# Designing a nanobody against ubiquitin conjugating enzyme E2 A

The target, ubiquitin conjugating enzyme E2 A: MSTPARRRLMRDFKRPEGTPFEDGTFKLTIEFTEEYPNKPPTVRFISKMFHPNVYADGSICLDILQNRWSPTYDVSSILTSIQSLLDEPNPNSPANSQAAQLYQENKREYEKRVSAIVEQSWRDC

The starting nanobody, numbered sequentially along its chain: QVQLVESGGGLVQAGGSLRLSCAASGRTISSYLMGWYRQAPGKQRELVAAINVGGSTDYGDFVKGRFTISRGNAKNTVYLQMNSLSVEDTAVYYCAAEATAELPGGIKIRITGEYWGQGTQVTVSS

Structure prediction before any mutation:
């Protein structure tokens, strides 16, 4: 535990930028096949999403769910990768062109649209 | 972790009934949303019935009042009573439990599919 002065300074210091998806509650399905863990499971958002790498049907354009899968990965690995994707969209895997365009050209509007999705996530669950 | 084992499947004539059981071990299922899903050859897996922690139920449209999901009191078991079966109900039936994971930033992910049983075959003959 840091000293009181050090803790106050850390609180006043500008924190790293967080994800616009903060506090969201999202439903995700994972379908394992007989080929698991040699092949990745099928992963899909059921909750409505607005993200450059998430298709309209909820499927996710994420390399570890495709050609970068490893039999050593598990659900925790998948969730860690999804969190990273929520924090930093991958420009090389556009699945939602509107979200990808806003992310690149109008970050303020992107975050506004995501905030609406986060609020909707509470009502959908 | 949670392990789920289905039983009660088999061959039944059209118009007949079966009761499927899903025995859970590792944790009590009273804190989980539980569900039954089915998959026929060449078709996508579909929801049959779900029961939440509070006991509220939801059913796939094709059920039409014929099936009932319930929780077994002290047996850590979920049941699916299937009545008035038809050939269209032939499928492998799976039990599933929904988990919740928390990510940094207060993000909650509700996961269906991490905990699945191996499935039990139901075959309805005409």

All structures here are predicted, and every statement about binding is computed from them rather than measured.

## The CDR3 strand and its flanks

Does G106N/G113L, in the nanobody's CDR3 loop, raise, lower or preserve binding?

It raises predicted binding, and this candidate becomes the parent on which further mutations are made. Both glycines only graze the target. N106 hydrogen-bonds to target D23 through backbone and side chain, while L113 rests against target I30 and F32. Binder E114 also gains backbone hydrogen bonds to those two residues, extending the pairing between CDR3 and a target strand, although it now sits near the like charge of target E31. Either mutation could account for the gain.

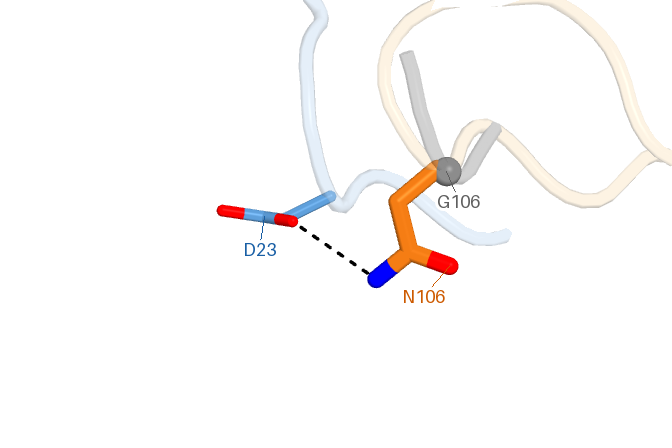
G106N is shown beside target D23, with the old side chain gray, the new one orange and the target's residues blue. Dashes in these pictures mark polar contacts in a single prediction; the description keeps to bonds found in a majority of the models.

How does R110E affect the thermodynamic favourability of binding?

Predicted favourability goes down. Binder R110 lies against target T25 and the positively charged K27, so reversing its charge might seem helpful. Yet E110 forms no salt bridge and loses the K27 contact, keeping T25 and the backbone bonds to target F26 and L28. Contacts also rearrange around binder residues 103 to 107, and no single cause stands out.

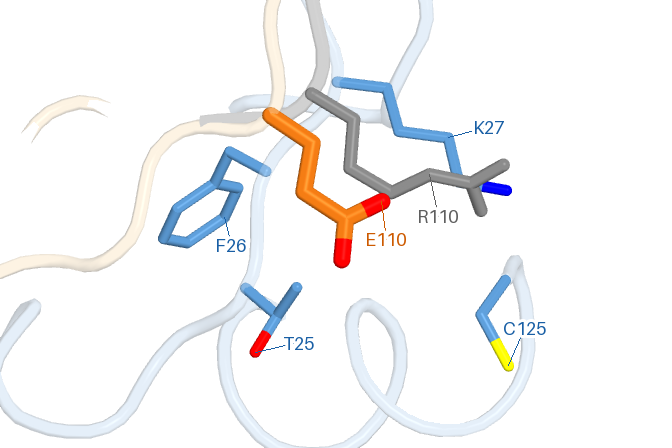
R110E is shown with target T25, F26, K27 and C125.

Would K108V/R110L count as an affinity-maturing change?

No, it sharply erodes predicted affinity. In the parent, K108 and R110 pair their backbones with target G24, F26 and L28, and both touch target T25. The candidate cannot be placed reliably on the target. This side of the strand may prefer long polar side chains to hydrophobic ones, but the two mutations cannot be judged separately.

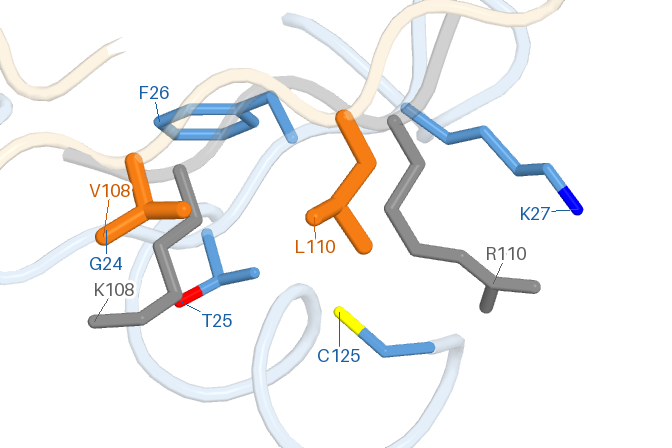
K108V/R110L is shown with target G24, T25, F26 and K27.

Is binding raised, lowered or preserved by N106S/I109V/R110L/I111F?

Predicted binding is greatly lowered, and no dependable bound structure emerges. The mutations alter the asparagine bonded to target D23, the arginine over target T25, and the isoleucines facing the target's hydrophobic F26, L28, I30 and L79. R110L is shared with the previous candidate, which makes it a suspect without proving it responsible.

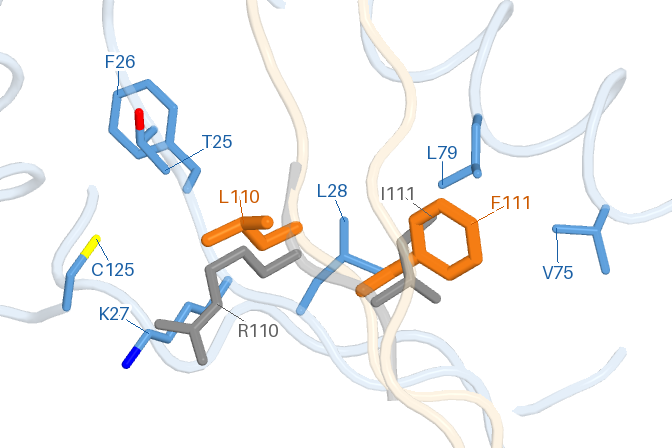
R110L and I111F are shown with target T25, K27, L28, V75 and L79.

What does L113W do to the favourability of binding?

It goes down in the prediction. The parent's leucine fits against target I30 and F32, whereas tryptophan only brushes I30. Binder E114 loses its backbone bonds to both residues, and binder W116 leaves target E31. The indole ring is probably too bulky to let this end of the strand lie flat.

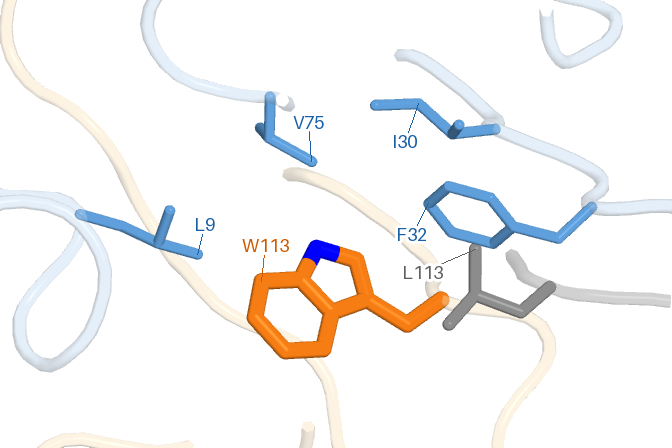
L113W is shown with target L9, I30, F32 and V75.

## The two ends of the CDR3 strand

Does L103M/G105S mature affinity?

No, predicted affinity falls steeply. In the parent, L103 touches target Q83 and G105 makes a backbone hydrogen bond with target D23. The candidate's placement is too uncertain to read contacts from. Glycine permits turn geometries that serine disfavours, so the loop may be strained, though the methionine could also contribute.

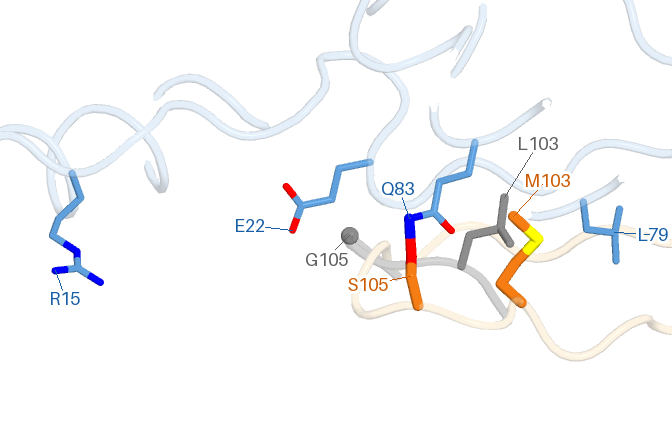
L103M/G105S is shown with target R15, E22, L79 and Q83.

Does E114I raise binding, lower it or leave it alone?

It raises predicted binding and is carried into the new parent. Isoleucine keeps the backbone bonds to target I30 and F32 and still lies against target E31, but no longer puts a negative charge beside it. Relief of that repulsion is a likely reason, perhaps helped by the preference of β-branched residues for strands. Farther away, binder L103 moves from target Q83 to L79, and binder I107 reaches target L86.

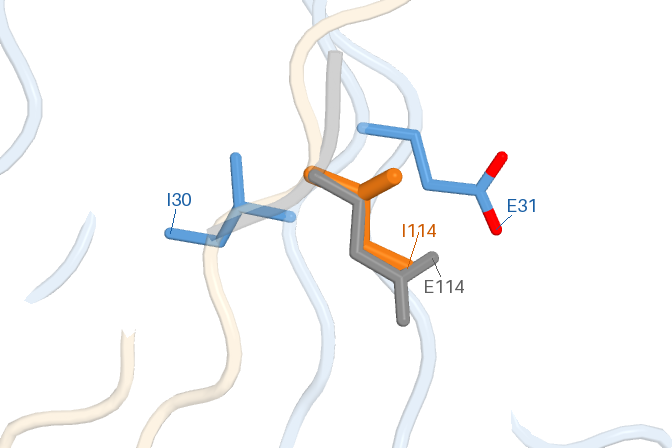
E114I is shown with target I30 and E31.

How is the favourability of binding affected by Y115R?

Computed favourability goes down. Arginine touches target F32, as tyrosine does, and adds a hydrogen bond to the backbone of target T33. That bond apparently does not make up for replacing an aromatic ring with a flexible, charged chain next to a phenylalanine.

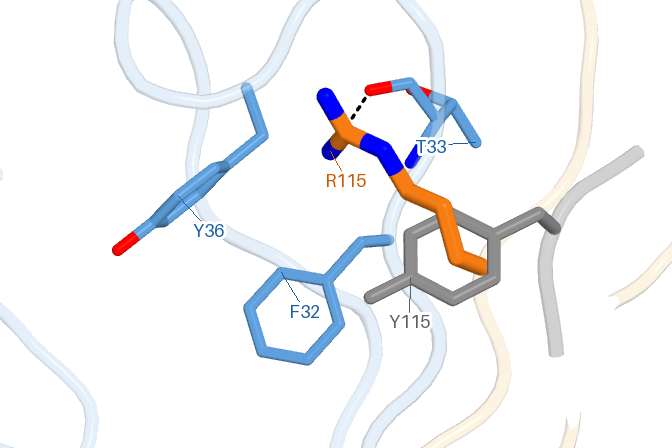
Y115R is shown with target F32, T33 and Y36.

Would the reversion N106G be considered affinity-maturing?

No, it severely erodes predicted affinity. The parent's N106 holds a backbone bond to target D23, while glycine makes no lasting contact, and binder I109 also comes away from target L28. Glycine is chemically able to form the same bond, so the loss probably reflects a loop that has become too flexible.

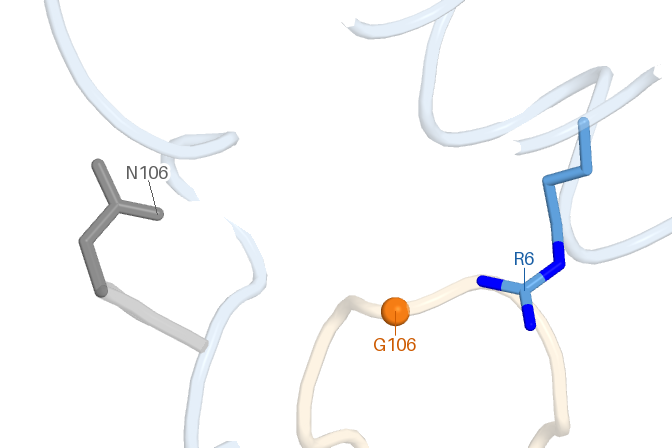
N106G is shown with target R6, the old binder laid onto the new pose.

## The hydrophobic face and its neighbours

Does I107R raise, lower or preserve binding?

It lowers predicted binding. Binder I107 nestles among target T19, F21, F26 and L86. Arginine keeps T19 but trades the hydrophobic partners for target Q83 and a salt bridge with D87. The nanobody shifts, its K108 losing backbone bonds to target G24 and F26 and its I109 losing target L28. The salt bridge seems poor compensation for that packing and pairing.

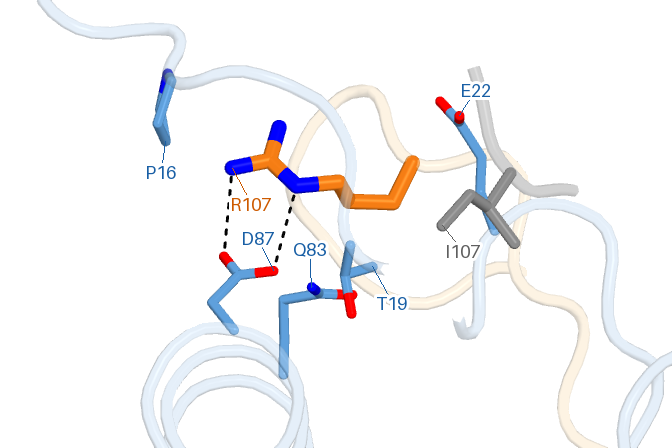
I107R is shown with target T19, E22, Q83 and D87, the old binder laid onto the new pose.

What happens to the favourability of binding with L103A/I107L?

It is predicted to be about the same, and the parent stays. A103 still reaches target L79. L107 keeps target F21 and L86 and exchanges T19 and F26 for E22, while binder K108 loses its backbone bond to target G24. Both positions appear to tolerate another aliphatic residue, although opposing effects could be cancelling.

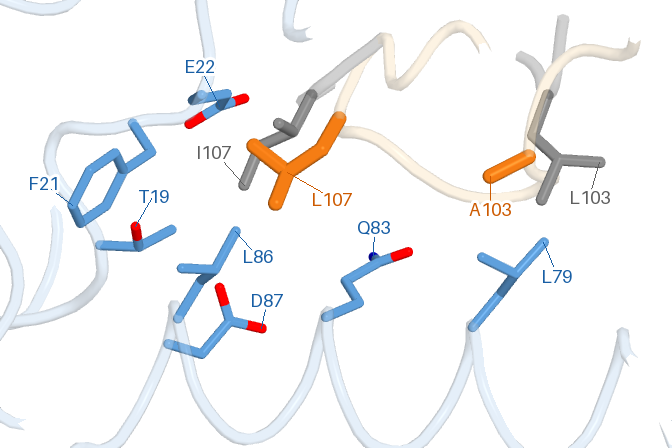
L103A/I107L is shown with target F21, E22, L79 and L86.

Is A101V/I109E/R110E/T112S an affinity-maturing change?

No, modelled affinity drops a long way, and the nanobody sits differently. Binder position 101 has no stable target contact before or after, and E110 and S112 retain the backbone pairing. E109 brings a carboxylate against target L28 and Q83, where isoleucine offers L28 a hydrophobic partner. Burying that charge is a plausible cost, though it is not tested alone.

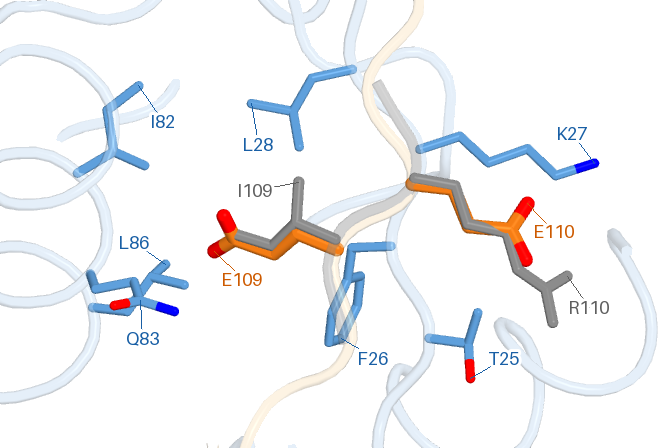
I109E and R110E are shown with target K27, L28, I82 and Q83.

Is binding strengthened, weakened or preserved by N106R/Y115V?

Predicted binding is roughly preserved, so neither mutation is kept. R106 maintains the backbone bond to target D23 and adds a salt bridge with target D87, while V115 still touches target F32. Both mutations may be neutral, or the salt bridge may offset the missing ring.

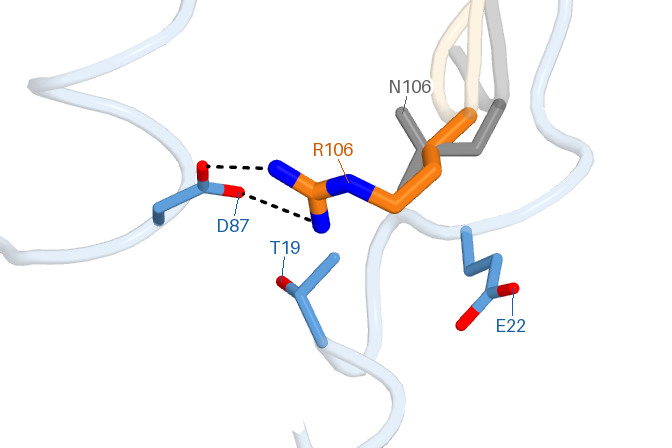
N106R is shown with target T19, E22 and D87.

How does the favourability of binding respond to I107M/Y115I?

It is computed to go down. M107 keeps target F21, F26 and L86 and swaps T19 for Q83, and I115 remains against target F32. Such similar contacts do not explain the decline, which could come from either mutation.

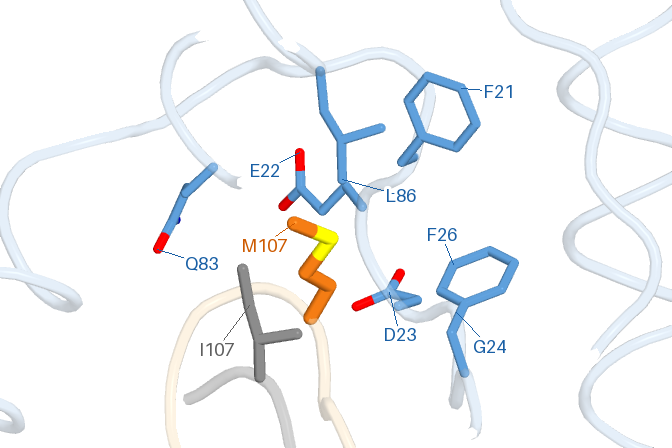
I107M is shown with target F21, F26, Q83 and L86.

Would I109L mature affinity?

Yes, it matures predicted affinity, and the candidate becomes the parent. Isoleucine here touches only target L28, whereas leucine also reaches L79, I82 and Q83 on the target's helix. Binder L103 regains target Q83, and the backbone of binder P104 hydrogen-bonds to it. The two side chains are isomers, so the gain probably comes from shape: branching one carbon farther out seems to fill the space between strand and helix better.

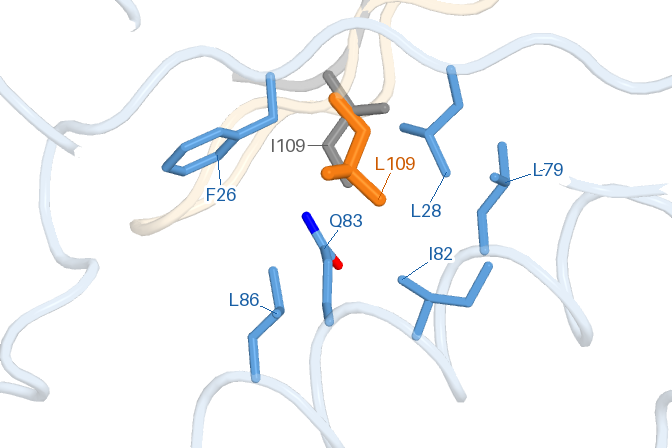
I109L is shown with target L28, L79, I82 and Q83.

## The edges of the interface

Does A99E/N106R/R110E/T112S raise, lower or preserve binding?

It raises predicted binding, and all four mutations pass into the parent. R106 keeps the backbone bond to target D23 and now lies against E22, though near the target's positive R15. E110 and S112 preserve the strand pairing, position 99 still has no stable target contact, and binder P104 loses its bond to target Q83. These contacts do not clearly explain the gain. R110E is unfavourable alone in an earlier parent, so its cost either depends on context or is outweighed here.

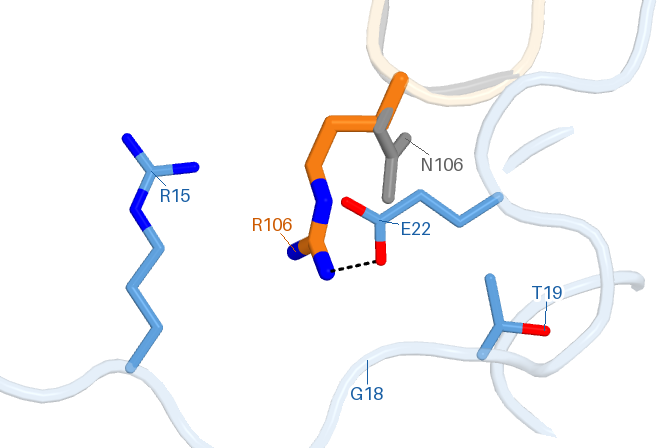
N106R is shown with target R15, G18, T19 and E22.

How does Y115L affect the thermodynamic favourability of binding?

Predicted favourability goes down sharply. Leucine touches target F32 just as tyrosine does, so the contacts leave the size of the loss unexplained. An aromatic ring may fit best, although the roughly neutral candidate containing Y115V suggests that it is not always required.

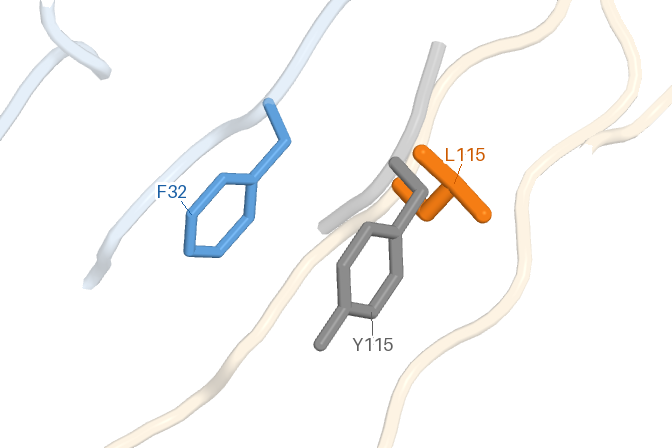
Y115L is shown with target F32.

## The whole interface

The best design carries A99E/G106R/I109L/R110E/T112S/G113L/E114I. Its interface is modelled with confidence, and it is predicted to bind far better than the starting nanobody.

Its sequence: QVQLVESGGGLVQAGGSLRLSCAASGRTISSYLMGWYRQAPGKQRELVAAINVGGSTDYGDFVKGRFTISRGNAKNTVYLQMNSLSVEDTAVYYCAAEETAELPGRIKLEISLIYWGQGTQVTVSS

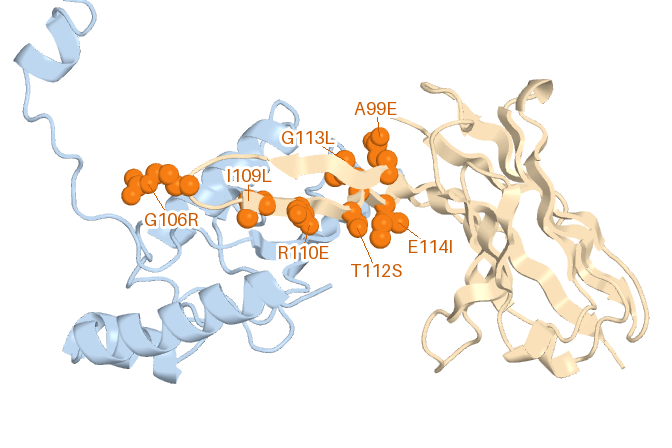
The final complex is shown with the target pale blue, the binder pale orange and the side chains that differ from the start as orange spheres.

What does this target want from a binder?

The predictions favour a CDR3 that pairs with the target as an extra strand. Binder positions 106, 108, 110, 112 and 114 supply backbone hydrogen bonds along target D23 to F32. Between them, medium-sized aliphatic side chains meet hydrophobic surface: I107 on target F21, F26 and L86, L109 between target L28 and the helix, I111 on target L28, I30 and L79, and L113 on target I30, F32 and V75. At the ends of the binder's strand, the models favour asparagine or arginine at 106, an uncharged isoleucine at 114 beside target E31, and tyrosine at 115 against target F32.

Single mutations argue against glycine at 106, arginine at 107, tryptophan at 113, and leucine or arginine at 115. With less certainty, because they appear only in combinations, the predictions also disfavour a charge at 109, hydrophobic replacements at 108 and 110, and loss of the glycine at 105. An added hydrogen bond or salt bridge does not by itself improve predicted binding, so backbone pairing and hydrophobic fit come first.